The target is a bacterial HPr domain-containing protein.

Target sequence: MVKEIMLHSAEDLRQFMYLAMQSVEDIGVHTVEGKIADAKSILGLMALDYNKPVRVVTEDPHFLKQIDRWAE

Starting binder sequence: SLEAEFYLRYLPDLARAVAALYREQGREREAEEVLRAAEEALRRGREEGDEEAIAEVFMLLMEIAWRLAKERNRRNQ

Predicted structure:
């Protein structure tokens, strides 16, 4: 399952991380230039480019609903 | 609170990530200051129940990380 989101601030990223770390499923974050990070890895997330939307890939339908607030 | 427990658990990881970003730029003093601030906030949160200190330092480090990461990505375009 895939959802495209845009994070606009450090607060958005903080909230995203908080939600991701509560999920028991793997959550991947893919950028347009092809980088992939584990949403549960702070160091991995900090390597991504947030000037553009990211693609969230997971089998957790509850998490995907929680991040609708950032969906475009 | 549940948010305070989250901050306490993950503040060390966040502090290390921010310190690593500073060290990539050769900014060792800033990296050390961040780690020291995180350790003090952790102590205040665990020993004094100061949930506000933990939240404030966590959010400050998120702001620094966000800014440094965006600068690195802009430079790499």
């Amino acid at each position: 399952m895939v959802k495209e989101i845009m994070l606009h601030s450090a607060e958005d990223l903080r909230q995203f991380m908080y939600l991701a770390m509560q999920s028991v499923e793997d959550i991947g974050v893919h950028t347009v230039e092809g980088k992939i990070a584990d949403a549960k890895s702070i160091l991995g997330l900090m390597a991504l480019d947030y000037n553009k939307p990211v693609r969230v890939v997971t089998e957790d339908p509850h998490f995907l609903k929680q991040i609708d607030r950032w969906a475009e | 609170s549940l948010e305070a427990e989250f901050y306490l658990r993950y503040l060390p990881d966040l502090a290390r990530a921010v310190a690593a970003l500073y060290r990539e730029q050769g900014r060792e003093r800033e990296a050390e200051e961040v780690l020291r601030a995180a350790e003090e906030a952790l102590r205040r949160g665990r020993e004094e129940g100061d949930e506000e200190a933990i939240a404030e330092v966590f959010m400050l480090l998120m702001e620094i990380a966000w800014r440094l990461a965006k600068e690195r990505n802009r430079r790499n375009q």

All structures and binding outcomes here are computed predictions, not measurements.

## Candidate 1

Would p.Met62Val with p.Trp66His be a gain or a loss for binding?

A large predicted loss. In the starting binder's third helix, Met62 rests against target Leu13, Arg14 and Met17, while Trp66 covers target Leu7 through Ala10, Leu13 and Tyr50. The variant cannot be placed reliably on the target. Smaller side chains probably leave this surface poorly covered, though neither change is tested alone.

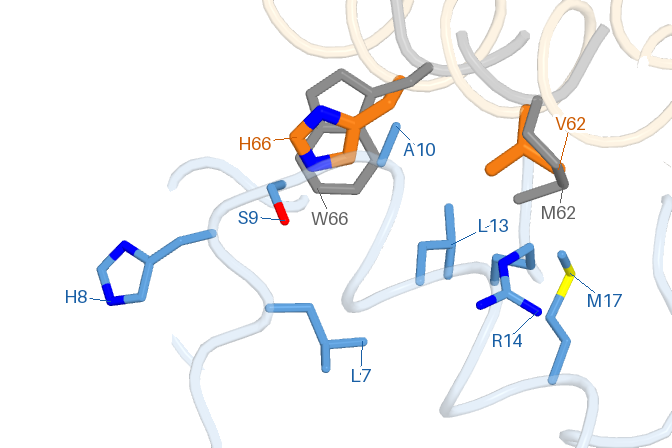
Changes p.Met62Val and p.Trp66His, old side chains gray and new ones orange, with target Leu7 through Ala10, Leu13, Arg14 and Met17 in blue. In every panel, a dashed line is a polar contact in that particular model; some don't hold up in repeat predictions, and the text doesn't count them.

## Candidate 2

What does p.Phe58Tyr do to the strength of the complex?

Nothing notable is predicted. Either ring on the binder's third helix lies against target Arg14, so the added hydroxyl seems to matter little. Binder Leu21 also meets target Met46, without evident benefit. The starting design remains the running best.

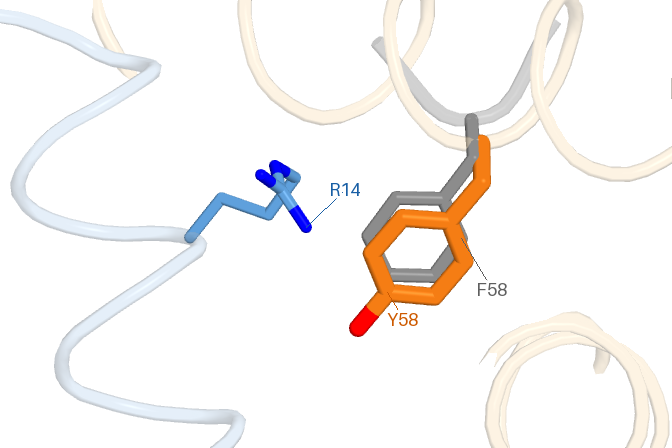
Change p.Phe58Tyr beside target Arg14.

## Candidate 3

Will the target be bound less tightly after p.Leu2Ser and p.Leu14Met?

No, about equally tightly in the prediction. On the binder's first helix, Ser2 hydrogen-bonds to target Tyr18, which Leu2 only grazes. Binder Met14 keeps leucine's hydrophobic contact with target Ile42, and binder Met62 picks up target Ala10. Neither change is kept.

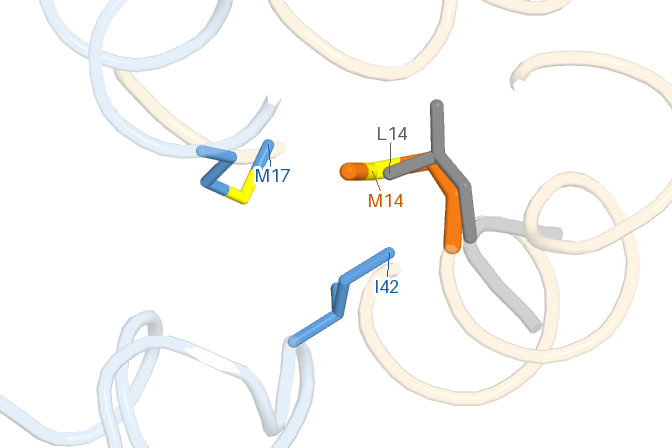
Change p.Leu14Met with target Met17 and Ile42.

## Candidate 4

Is p.Phe6Gly tolerated without loss of affinity?

No, predicted affinity falls. Phe6, on the binder's first helix, nestles against target Met17, Tyr18 and Met21, whereas glycine makes no lasting contact. Uncovering this hydrophobic patch is the likely cost, and glycine may also loosen the helix.

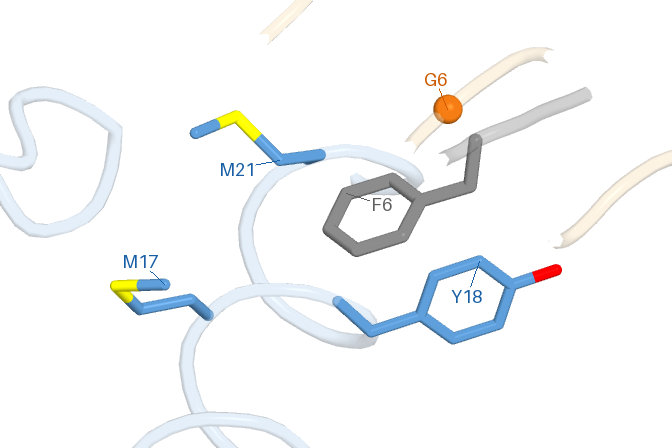
Change p.Phe6Gly with target Met17, Tyr18 and Met21.

## Candidate 5

Were the binder to carry p.Tyr7Glu, how would it fare relative to the running best?

Better, by prediction, and this becomes the running best. The first-helix tyrosine's hydrogen bond to target Arg14 gives way to a salt bridge, and binder Glu3 pairs with the same arginine. Binder Tyr10 also gains target Ile42, and binder Met62 gains target Met46. In this setting, charge pairing, the added packing or both may help.

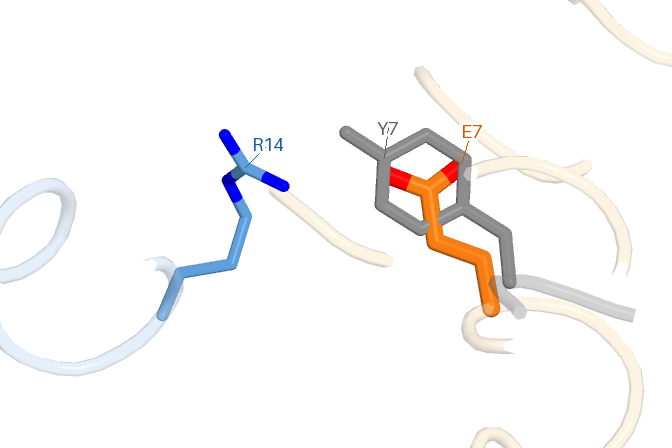
Change p.Tyr7Glu beside target Arg14.

## Candidate 6

Do p.Ala17Val and p.Ile54Leu improve binding?

Yes, modelled binding improves, and both are carried forward. On the binder's first helix, Ala17 touches target Leu43, while the larger valine reaches target Met46 too. Binder position 54, in the third helix, has no persistent contact either way. Fuller hydrophobic packing by valine is plausible, but the pair shares the credit.

Meanwhile, binder Tyr10 trades target Ile42 for Met17 and Lys40, hydrogen-bonding to the latter's backbone, and binder Met62 leaves target Met46.

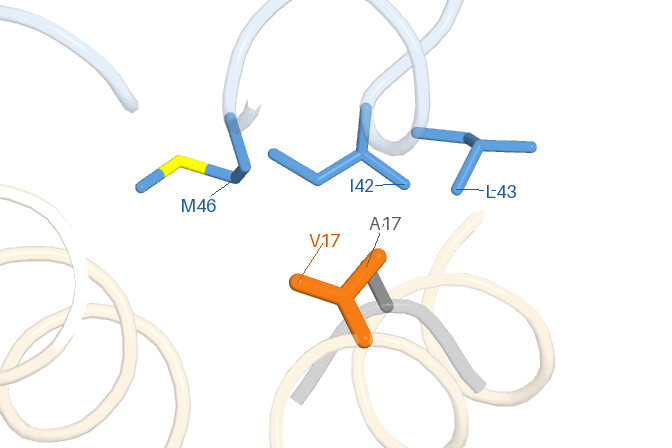
Change p.Ala17Val with target Ile42, Leu43 and Met46.

## Candidate 7

Would p.Leu2Val with p.Trp66Asn be a gain or a loss for binding?

A large predicted loss, with no dependable bound arrangement. In the running best, Leu2 leans on target Tyr18, and Trp66 spans target Leu7 through Ala10, Leu13 and Tyr50. Small, polar asparagine probably cannot replace that broad ring. Candidate 1 points the same way, although neither isolates the tryptophan.

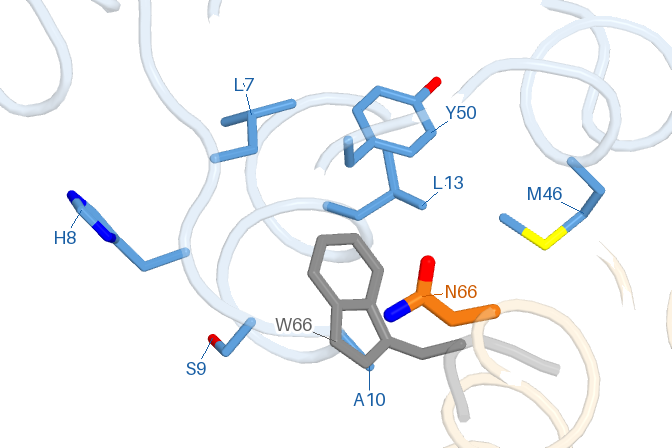
Change p.Trp66Asn with target Leu7 through Ala10, Leu13, Met46 and Tyr50.

## Candidate 8

What do p.Tyr10Val and p.Val34Ala do to the strength of the complex?

They are predicted to strengthen it, and both join the running best. Binder Tyr10 contacts target Met17, Met21 and Lys40. Valine gives up the last two, including the backbone hydrogen bond, and settles against target Met17 and Ile42. A compact side chain may suit that hydrophobic spot better. Binder position 34, in the second helix, holds no stable target contact before or after, but could contribute indirectly.

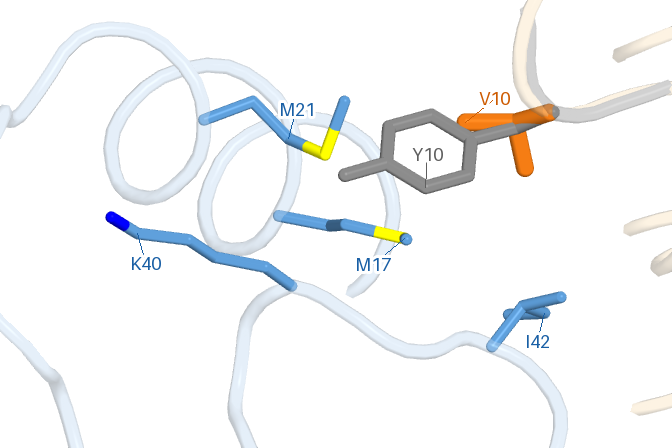
Change p.Tyr10Val with target Met17, Met21, Lys40 and Ile42.

## Candidate 9

Will the target be bound less tightly after p.Met59Asn?

No, computed binding is about equally tight. Met59, on the binder's third helix, lies against target Ala10 and Glu11. Asparagine instead hydrogen-bonds to target Arg14, which loses its contact with binder Phe6. The exchange appears roughly even, and methionine stays.

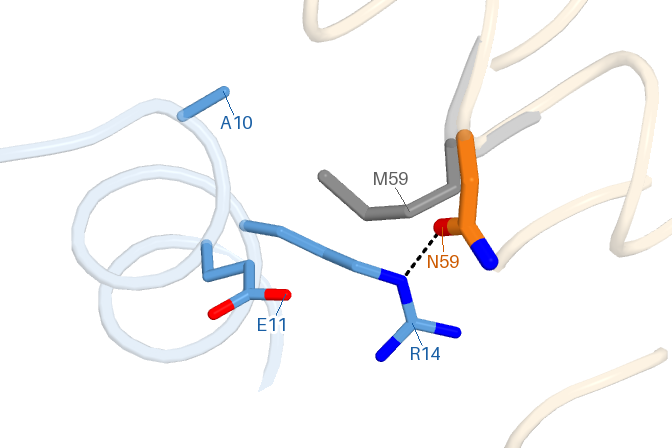
Change p.Met59Asn with target Ala10, Glu11 and Arg14.

## Candidate 10

Are p.Phe6Asp and p.Arg9Val tolerated without loss of affinity?

No, affinity is expected to drop. Binder Phe6 contacts target Arg14, Met17, Tyr18 and Met21, of which aspartate keeps only Met21. Binder Arg9 also rests on that methionine, and its replacement does not. Binder Glu3 and Glu7 lose their salt bridges, while new contacts from binder Val10 to target Met21 and binder Asp13 to target Leu43 fail to compensate. Given candidate 4, the missing ring is a likely contributor.

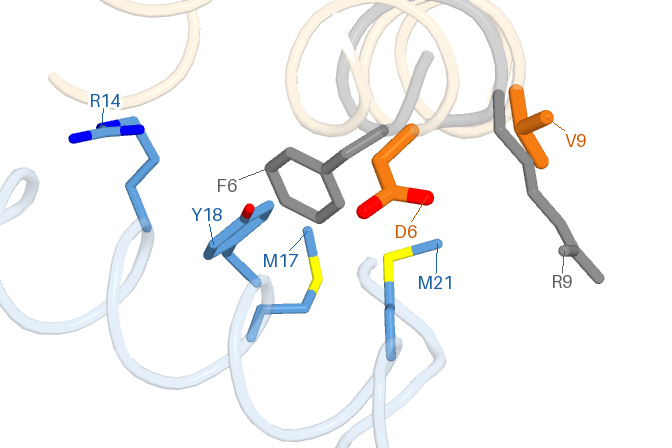
Changes p.Phe6Asp and p.Arg9Val with target Arg14, Met17, Tyr18 and Met21.

## Candidate 11

Were the binder to carry p.Met59Asn and p.Lys70Ile, how would it fare?

It is predicted to be on par with the running best, which stands. Binder Asn59 gives up target Ala10 and Glu11 and only brushes Arg14. Further along that helix, Lys70 hydrogen-bonds to target Asn51; isoleucine does so through its backbone and lies against target Tyr50 and Asn51. Binder Arg74 also bonds to Asn51, while binder Glu3 and Phe6 lose their links to target Arg14. These shifts may cancel.

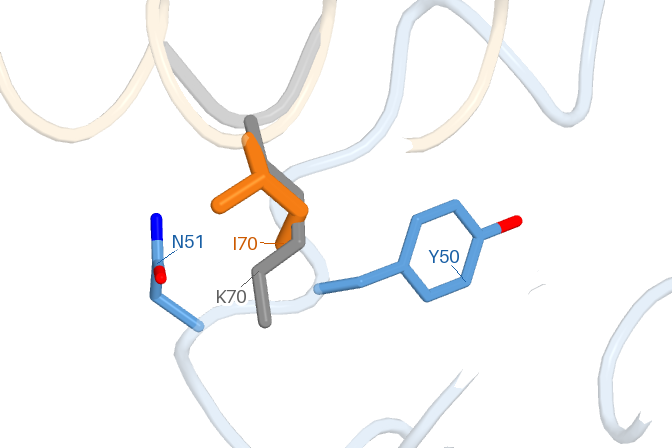
Change p.Lys70Ile with target Tyr50 and Asn51.

## Candidate 12

Do p.Leu14Trp and p.Ala69Trp improve binding?

No, they make predicted binding far worse. Binder Leu14 touches target Ile42, and tryptophan adds target Leu13, Met17 and Met46. On the third helix, Ala69 just skims target Met46, whereas Trp69 contacts target Met46 and Leu48 through Tyr50, hydrogen-bonding to the Met46 and Leu48 backbones.

These added contacts do not explain the result. Binder Phe6, Val10 and Ala65 lose target Arg14, Met17 and Met46 respectively, so the bulky pair may distort the surrounding fit.

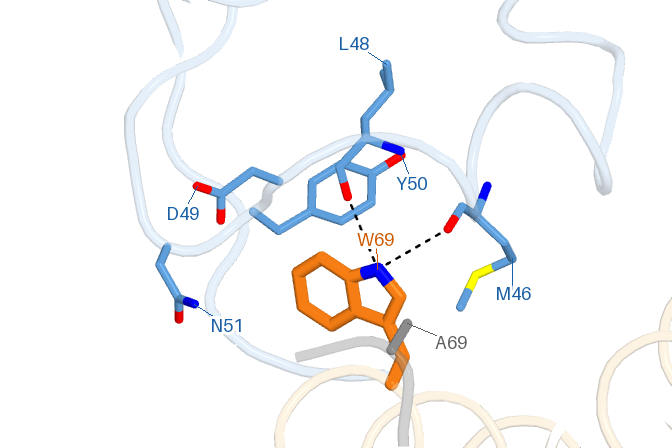
Change p.Ala69Trp with target Met46 and Leu48 through Asn51.

## Candidate 13

Would p.Glu7Tyr be a gain or a loss for binding?

Neither, in the prediction, and glutamate stays. The restored tyrosine scarcely reaches target Arg14, which loses its salt bridges with binder Glu3 and Glu7 and its contact with binder Phe6. Binder Met59 also leaves target Ala10. The contacts do not explain the tie, but comparison with candidate 5 suggests that glutamate's advantage depends on the rest of the binder.

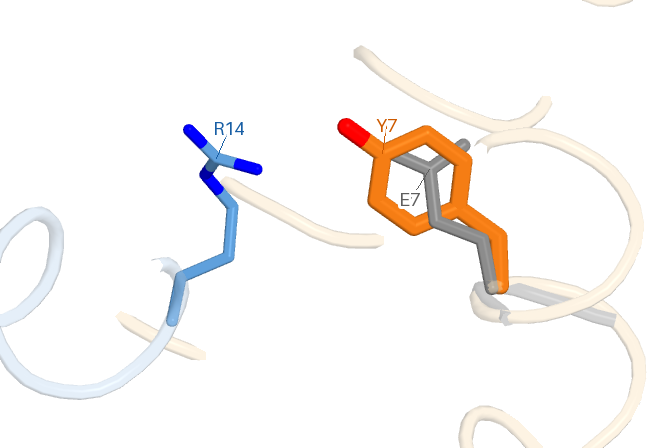
Change p.Glu7Tyr beside target Arg14.

## Candidate 14

What do p.Glu63Asp and p.Arg75Thr do to the strength of the complex?

Nothing notable is computed, and neither is kept. Glu63, on the binder's third helix, rests on target Ala10, which the shorter aspartate hardly reaches. Binder loop position 75 has no lasting target contact with either residue, and binder Met59 gains target Arg14. Both changed positions seem peripheral.

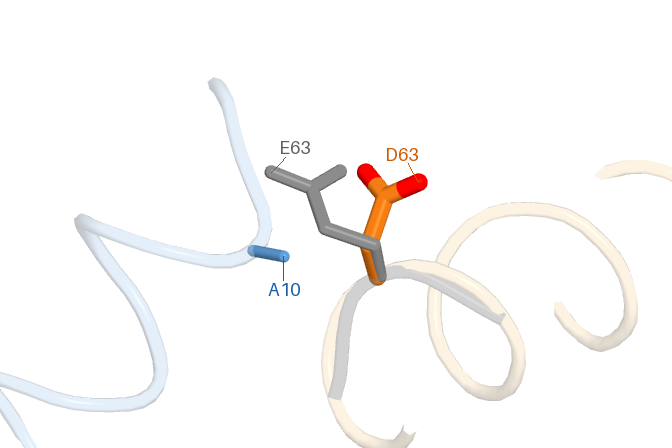
Change p.Glu63Asp beside target Ala10.

## Candidate 15

Will the target be bound less tightly after p.Phe6Glu and p.Ala65Asp?

Yes, far less tightly by prediction, and no reliable complex emerges. In the running best, Phe6 covers target Arg14, Met17, Tyr18 and Met21, and third-helix Ala65 sits against target Met46. Burying carboxylates against these largely hydrophobic surfaces is probably costly, though their separate shares are unknown.

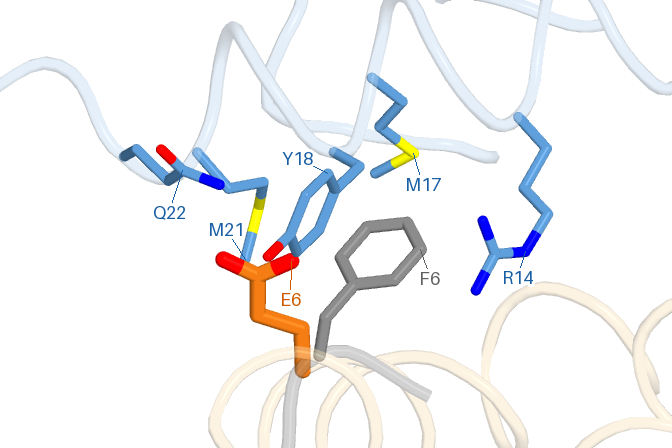
Change p.Phe6Glu, laid onto the earlier design's pose, with target Arg14, Met17, Tyr18, Met21 and Gln22.

## Candidate 16

Is p.Ala65Trp tolerated without loss of affinity?

No, modelled affinity falls sharply. Tryptophan keeps alanine's contact with target Met46 and adds target Leu13 and Tyr50, while binder Asp13 gains target Leu43. However, binder Leu14 leaves target Ile42, and binder Phe6 and Glu7 lose their interactions with target Arg14. The ring probably wedges into a space suited to a small residue, disturbing the first helix's fit.

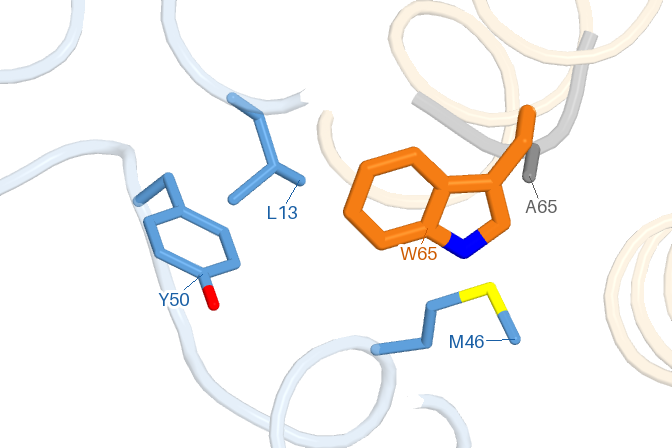
Change p.Ala65Trp with target Leu13, Met46 and Tyr50.

## Candidate 17

Were the binder to carry p.Val10Thr and p.Met59Asn, how would it fare?

It is expected to roughly match the running best, which stands. Threonine, similar to valine in shape, keeps target Met17 and Ile42. Binder Asn59 exchanges target Ala10 and Glu11 for a glancing touch on Arg14. Binder Phe6 and Glu7 lose their interactions with that arginine, and binder Glu63 leaves target Ala10, at little apparent cost.

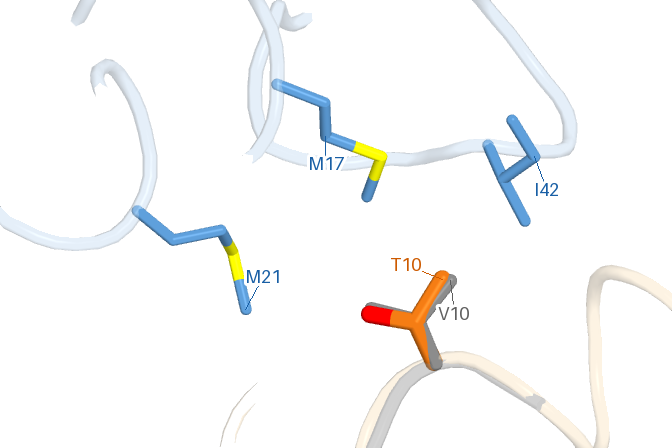
Change p.Val10Thr with target Met17, Met21 and Ile42.

## What the predictions favor

The best design overall is candidate 8: SLEAEFELRVLPDLARVVAALYREQGREREAEEALRAAEEALRRGREEGDEEALAEVFMLLMEIAWRLAKERNRRNQ

It carries p.Tyr7Glu, p.Tyr10Val, p.Ala17Val, p.Val34Ala and p.Ile54Leu. Its interface is confidently modelled, and its predicted binding is far better than the starting design's.

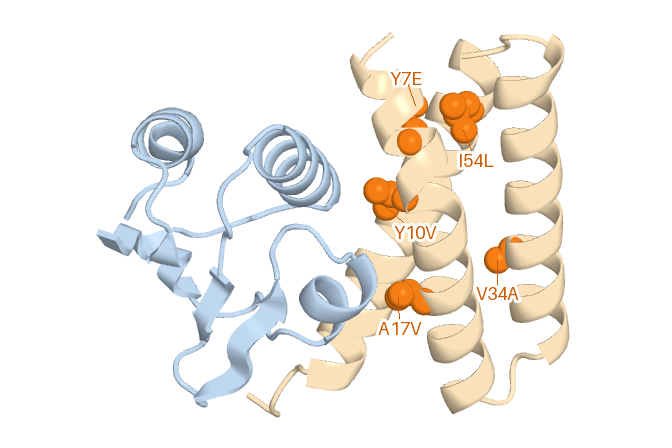
The final complex, target pale blue and binder pale orange, with side chains that differ from the start as orange spheres.

The predictions favor aromatic anchors on both contacting helices: binder Phe6 against target Met17, Tyr18 and Met21 and, judging from paired changes, binder Trp66 across target Leu7 through Ala10, Leu13 and Tyr50. Nearby binder Met62 is probably worth keeping too.

Around target Met17, Ile42, Leu43 and Met46, they favor modest, mostly hydrophobic binder side chains: valine or threonine at 10, leucine or methionine at 14, valine at 17 and alanine at 65. Binder Glu3 and Glu7 complement target Arg14, although those salt bridges appear dispensable in the final design. Binder positions 58, 59, 63 and 70 accept the alternatives tried.

The predictions argue against shrinking the anchors, placing acids against the hydrophobic patches, and putting tryptophan at binder position 65, or at 14 and 69 together, even where it touches more of the target.